# Substitutions in a nanobody against a Bacillaceae DUF2624 protein

A tyrosine ends the chain of the target, a DUF2624 domain-containing protein from Bacillaceae, and is the only loop residue in an otherwise helical binding site. The binder is a nanobody (VHH). All structures and binding outcomes here are computed rather than measured.

Target sequence: MSTFIKELIAKKISQLSPEELLTYSKQYGFSITNAQAKTITTYLKTHHIDPFSADNRAKMLQELARITDLNTAKKAQKLFNEIVKSHGLESLFY

Starting nanobody: EVQLVESGGRLVRTGGSLRLSCAASGFTSLIEYMGWFRQAPGKEREVVAAINTDDGSTWHADFVKGRFTISRDNAKNTVYLQMNSLKPEDTAVYYCAATFFEPPRFREGTFSYWGQGTQVTVSS

Numbering runs sequentially along each chain and follows no antibody scheme. In the starting model, CDR1 and CDR3 meet the target around its Leu61, Gln62 and Gln77, and CDR3 extends to the terminal Tyr94. Each mutant is made from the current lead, initially this starting nanobody, and compared with it.

## Mutant 1: F100N+P104S

F100N+P104S on the target: a predicted impairment. In the lead's CDR3, Phe100 rests against target Ala58, Leu61 and Gln62, while Pro104 meets target Glu90 and Tyr94. The mutant cannot be placed reliably. Losing proline may loosen the loop, but the two effects cannot be separated.

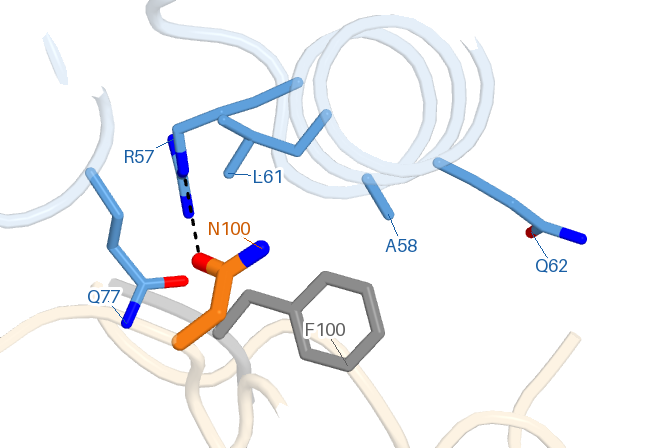
F100N near target Ala58, Leu61, Gln62 and Gln77, with the old side chain gray, the new one orange and target residues blue. The close-ups each come from a single predicted structure, whose polar contacts are dashed; a bond that most other predictions lack is treated as absent in the text.

## Mutant 2: F27A+S112M

The F27A+S112M variant is predicted to bind less tightly than the current lead. Alanine removes the CDR1 ring lying against target Gln62, and methionine adds bulk where CDR3 Ser112 grazes target Ala54, Asp55 and Ala58. Lost packing or crowding could be responsible, though the new geometry is uncertain.

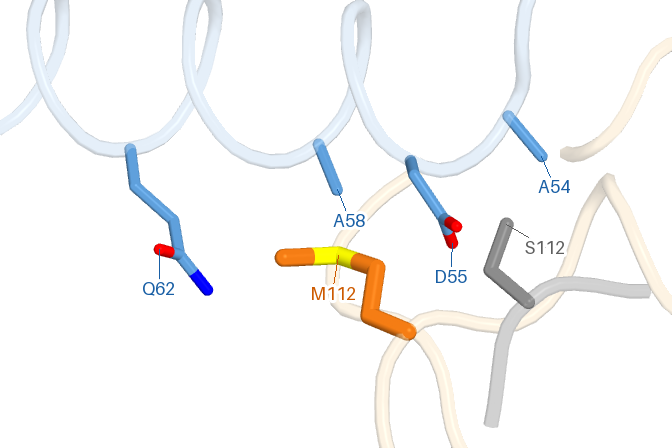
S112M beside target Ala54, Asp55 and Ala58.

## Mutant 3: F100L+E102D

After F100L+E102D, the binder is expected to hold the target more loosely than the current lead does. Leucine replaces the flat ring beside target Leu61 with a branched side chain. Aspartate shortens the acid that forms a salt bridge with target Lys85. No dependable model shows how either settles.

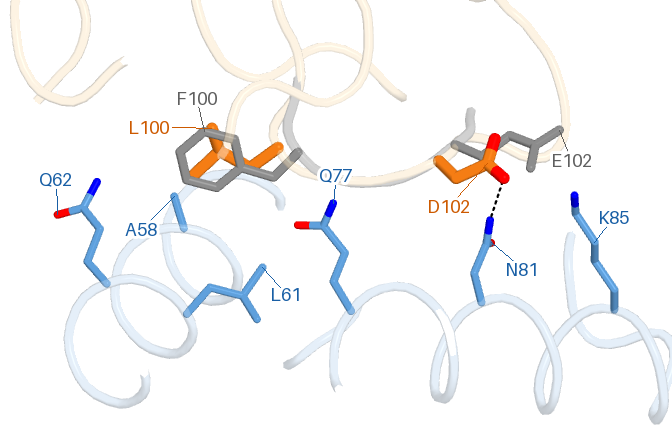
F100L+E102D with target Leu61, Gln62, Asn81 and Lys85.

## Mutant 4: F27S+E102D

As far as predicted binding goes, F27S+E102D is detrimental. The shorter acid facing target Lys85 now accompanies a small polar residue in place of binder Phe27. Serine offers target Gln62 much less surface, a plausible cost, but the mutant's contacts are unresolved.

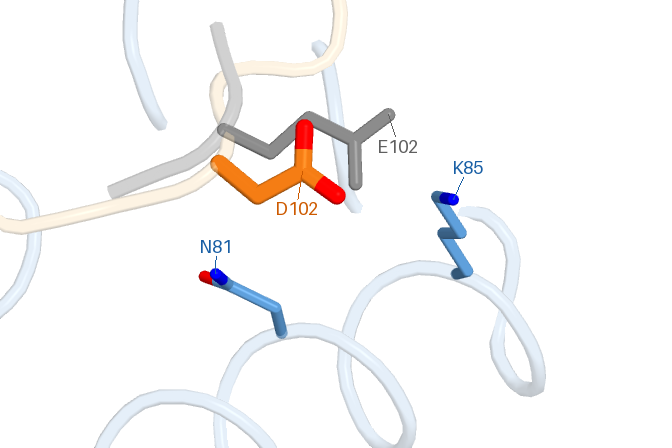
E102D beside target Asn81 and Lys85.

## Mutant 5: S29Y+T110W

S29Y+T110W on the target: a predicted wash. CDR1 Ser29 only brushes target Leu70 and Lys74, whereas tyrosine packs against Leu70. In CDR3, tryptophan trades threonine's contact with target Tyr94 for Arg57 and Phe93.

Binder Asp54 also gains a salt bridge to target Lys74, and binder Ser112 settles against target Ala54, but binder Leu30 leaves target Leu70. Gains and losses may cancel, and the pair is not kept.

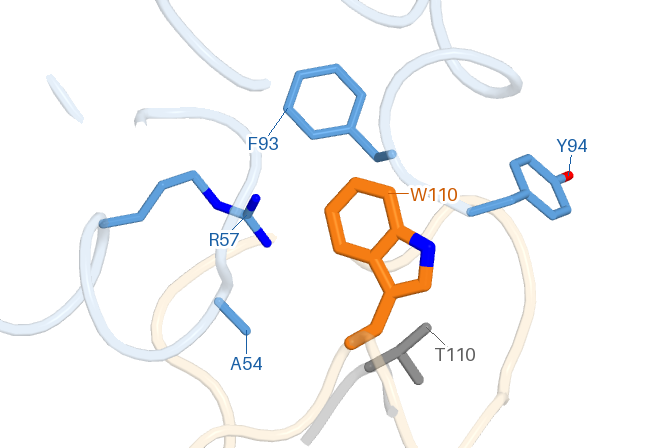
T110W among target Arg57, Phe93 and Tyr94.

## Mutant 6: F101R

The F101R variant is predicted to bind far less tightly than the current lead. CDR3 Phe101 sits among target Arg57, Leu61, Gln77 and Phe80. Arginine would bring a positive charge into a largely nonpolar patch, next to another arginine. That mismatch is a likely explanation, although no trustworthy pose emerges.

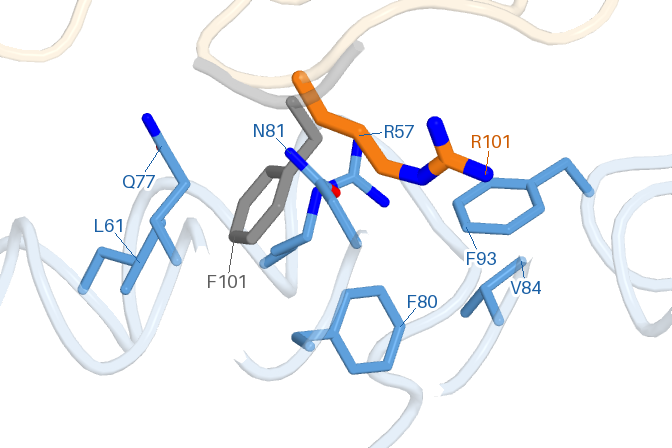
F101R among target Arg57, Leu61, Gln77 and Phe80.

## Mutant 7: Y113F

After Y113F, the binder is expected to hold the target about as tightly as the current lead does. This CDR3 ring stays against target Ala58 but loses its hydrogen bond to Gln62, while binder Glu102 gains packing with target Lys85. The hydroxyl appears dispensable. The lead is unchanged.

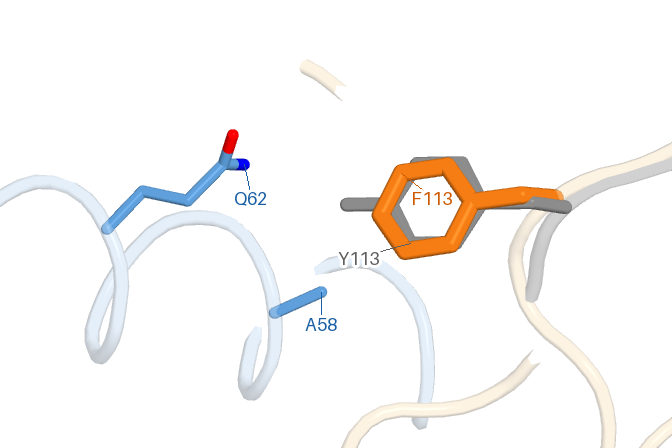
Y113F beside target Ala58 and Gln62.

## Mutant 8: E102D

For predicted binding, E102D is neutral. Binder Glu102 makes a backbone hydrogen bond to target Asn81 and a salt bridge to Lys85. Aspartate gives up both and simply rests against Asn81, while binder Leu30 picks up target Ala73.

The substitution is not kept. Its neutrality alone suggests that F100L and F27S drive the losses in mutants 3 and 4, unless the damage arises only in combination.

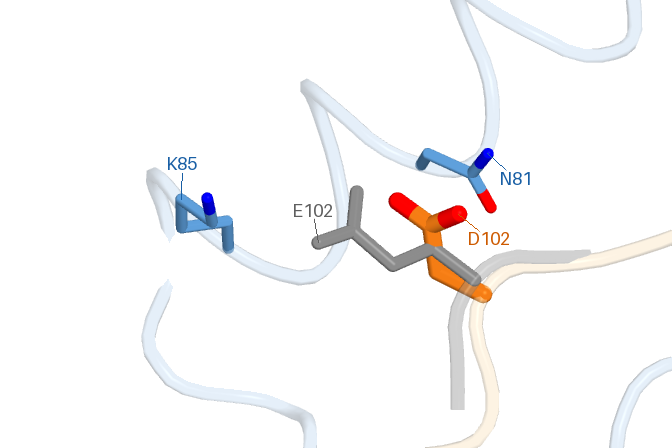
E102D with target Asn81 and Lys85.

## Mutant 9: L30W+P104K

L30W+P104K on the target: a large predicted impairment. CDR1 Leu30 fits among target Leu61, Gln62 and Leu70, with its backbone hydrogen-bonded to Gln77. Tryptophan may be too large there, and lysine removes proline's constraint on the loop near target Glu90 and Tyr94. With no reliable placement, either could be at fault.

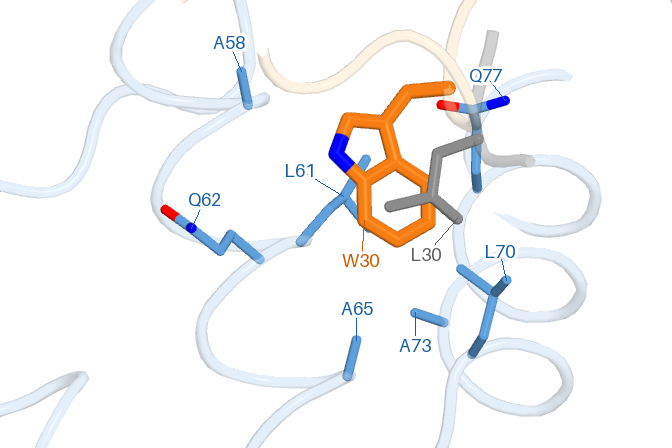
L30W among target Leu61, Gln62, Leu70 and Gln77.

## Mutant 10: F27N+S29F

The complex with the F27N+S29F variant is computed to be weaker than that with the current lead. CDR1 loses a ring beside target Gln62 and gains one near target Leu70, and its new contacts are uncertain. Since mutant 5 accommodates an aromatic residue at binder position 29, suspicion leans toward F27N.

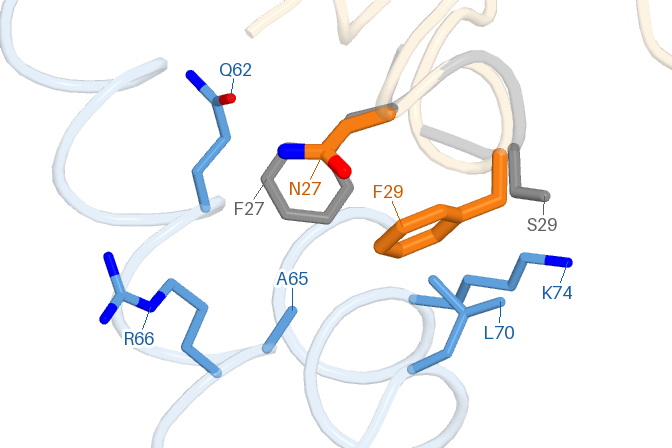
F27N+S29F laid onto the earlier design's pose, near target Gln62, Ala65, Leu70 and Lys74.

## Mutant 11: F100K+Y113H

After F100K+Y113H, the binder is predicted to grip the target more loosely than the current lead does. Both original rings contact target Ala58 and Gln62. Lysine would put a charge near target Leu61, and histidine offers a smaller, more polar ring. Either might hurt, but the model is too uncertain to tell.

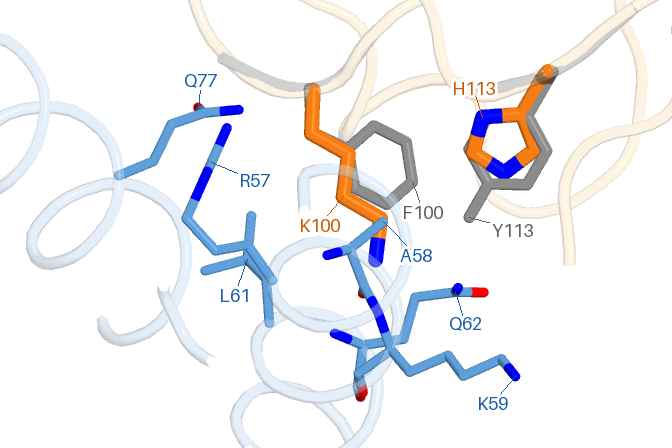
F100K+Y113H laid onto the earlier design's pose, near target Ala58, Leu61 and Gln62.

## Mutant 12: S29L+F101L

In terms of computed binding, S29L+F101L is detrimental. One leucine replaces the lightly engaged serine near target Leu70, and the other replaces the ring against target Leu61 and Phe80. No clear pose results. Together with F101R, this hints that binder position 101 needs aromatic shape as well as hydrophobicity, though S29L may contribute.

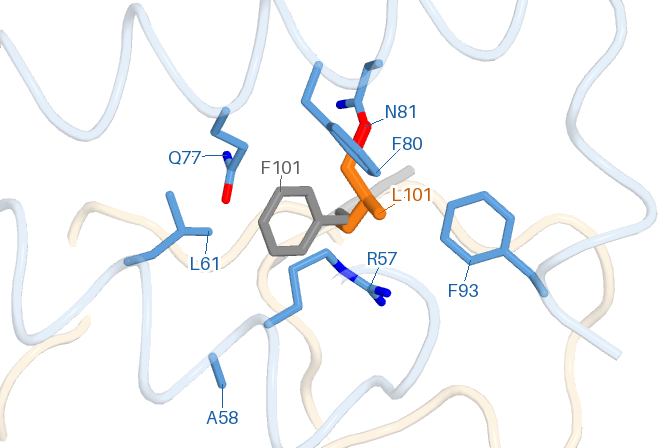
F101L among target Arg57, Leu61, Gln77 and Phe80.

## Mutant 13: F27Y+S112V

F27Y+S112V on the target: an expected impairment. Tyrosine adds a hydroxyl to the ring by target Gln62, and valine adds a branched group near target Ala54, Asp55 and Ala58. Space may be limited at either spot, but there are no reliable new contacts to explain the loss. The starting nanobody remains the lead.

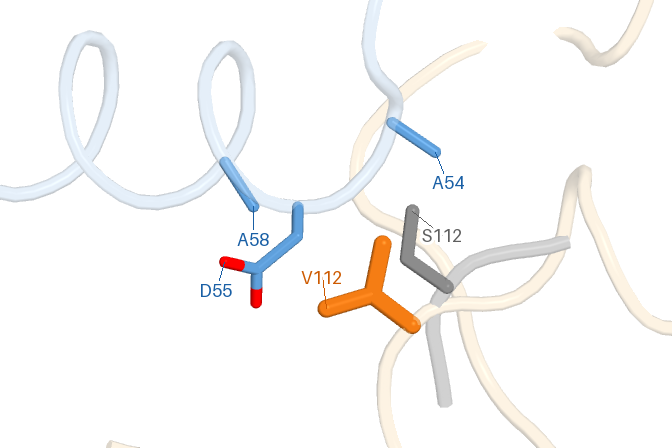
S112V beside target Ala54, Asp55 and Ala58.

## Mutant 14: S29E+G109R

The S29E+G109R variant is predicted to bind more tightly than the current lead. Binder Glu29 lies against target Leu70, which serine only skims. Target Lys74 is nearby, but no salt bridge to it appears. In CDR3, Gly109 hardly reaches target Ala54, whereas Arg109 hydrogen-bonds to the backbone of target Tyr94. Binder Glu102 also gains packing with target Lys85.

The longer side chains seem to engage both ends of the site, though neither can be credited alone. Both are carried forward.

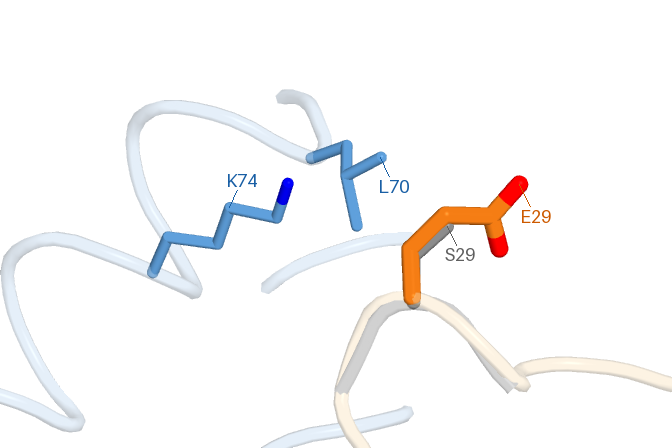
S29E beside target Leu70 and Lys74.

## Mutant 15: R105F

After R105F, the binder is expected to hold the target more tightly than the current lead does. CDR3 Arg105 has no lasting contact with the target, while phenylalanine nestles against target Phe93 and Tyr94. Binder Arg109 adds a hydrogen bond to the backbone of target Phe93, and binder Pro104 gives up target Tyr94.

The gain plausibly comes from replacing a flexible charged side chain with a ring that covers the target's aromatic tail. R105F joins the lead.

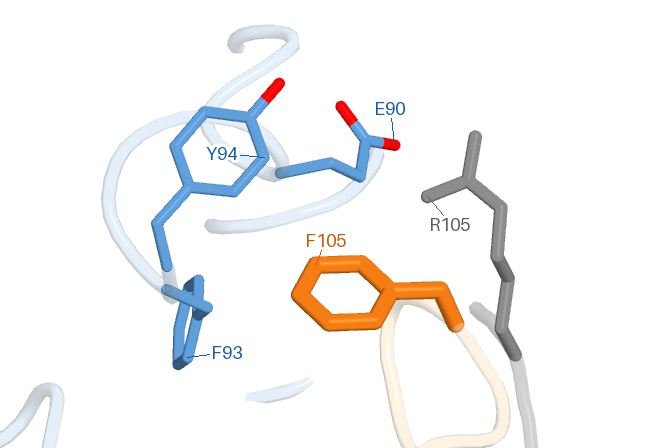
R105F with target Glu90, Phe93 and Tyr94.

## Mutant 16: P104V+F111S

As far as modelled binding goes, P104V+F111S is strongly detrimental. Binder Pro104 now rests on target Glu90 and Phe93, and valine shifts to Tyr94. Binder Phe105 loses both aromatic partners, and binder Arg109 loses its bond to target Phe93, although binder Leu30 gains target Ala73.

Binder position 111 only grazes target Ala54 before and after. Proline's rigidity, internal support from Phe111, or both may therefore hold CDR3 in shape for its neighbours. The pair is dropped.

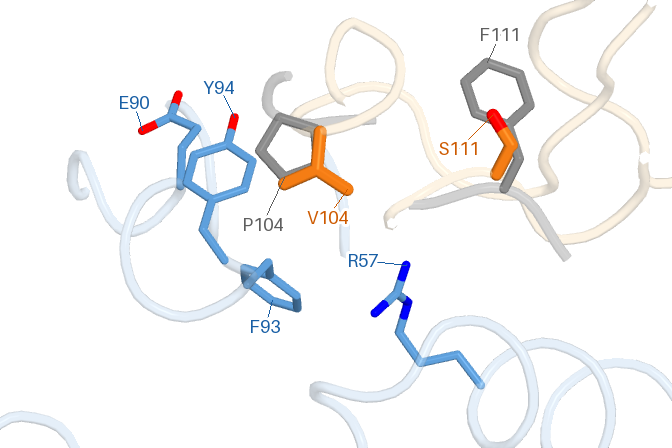
P104V+F111S with target Glu90, Phe93 and Tyr94.

## Mutant 17: F100N+S112A

F100N+S112A on the target: a predicted improvement. Binder Asn100 loses target Gln62 but retains packing with Ala58 and Leu61 and the backbone hydrogen bond to Gln77. Binder Ala112 packs against target Ala54, replacing serine's hydrogen bond to that residue's backbone. Binder Leu30 gains packing with target Ala73 and Gln77, while framework Glu1 loses its backbone bond to target Gln62.

Smaller residues may let the loops settle more snugly, and both are kept. F100N also appears in the unfavorable mutant 1, so either P104S causes that loss or the effect of asparagine depends on its surroundings.

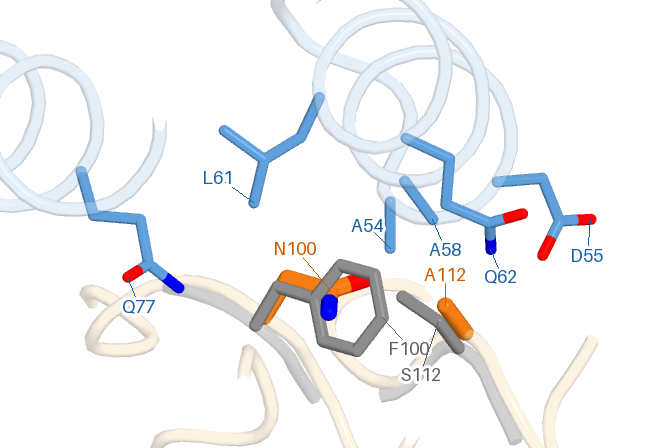
F100N+S112A with target Ala54, Ala58, Leu61 and Gln77.

## The resulting design: S29E+F100N+R105F+G109R+S112A

Mutant 17 is the best design overall. It is predicted to bind far better than the starting nanobody, with moderate confidence in the modelled interface.

Final sequence: EVQLVESGGRLVRTGGSLRLSCAASGFTELIEYMGWFRQAPGKEREVVAAINTDDGSTWHADFVKGRFTISRDNAKNTVYLQMNSLKPEDTAVYYCAATNFEPPFFRERTFAYWGQGTQVTVSS

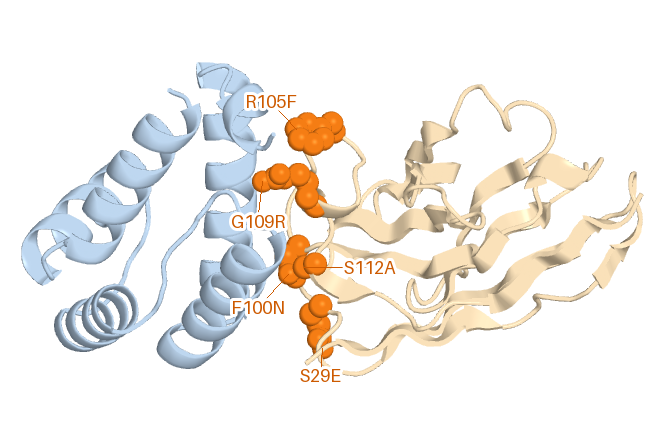
The whole final complex, with the target pale blue, the binder pale orange and side chains that differ from the start as orange spheres.

## What this target wants from a binder

At the centre, the predictions favor aromatic Phe101 against target Leu61 and Phe80, and the moderately sized Leu30 against target Leu61, Leu70 and Ala73. Binder positions 30 and 100 hydrogen-bond to target Gln77 through their backbones, and position 100 needs no ring when asparagine accompanies Ala112 in the final design. Binder Phe27, over target Gln62 and Ala65, seems worth keeping, although its replacements all come in pairs.

At the target's Phe93 and Tyr94, the predictions favor phenylalanine at binder position 105, the only gain isolated to one substitution. They also favor binder Arg109 reaching the backbone of that tail, together with Glu29 at target Leu70. The binder's Tyr113 hydroxyl and Glu102 salt bridge each appear optional in the starting design.

The clearest thing to avoid is arginine at binder position 101. Paired substitutions also argue against tryptophan at 30, leucine or lysine at 100, bulkier residues at 112, and disturbing Pro104 or Phe111, which may shape the loop that meets the target's tail.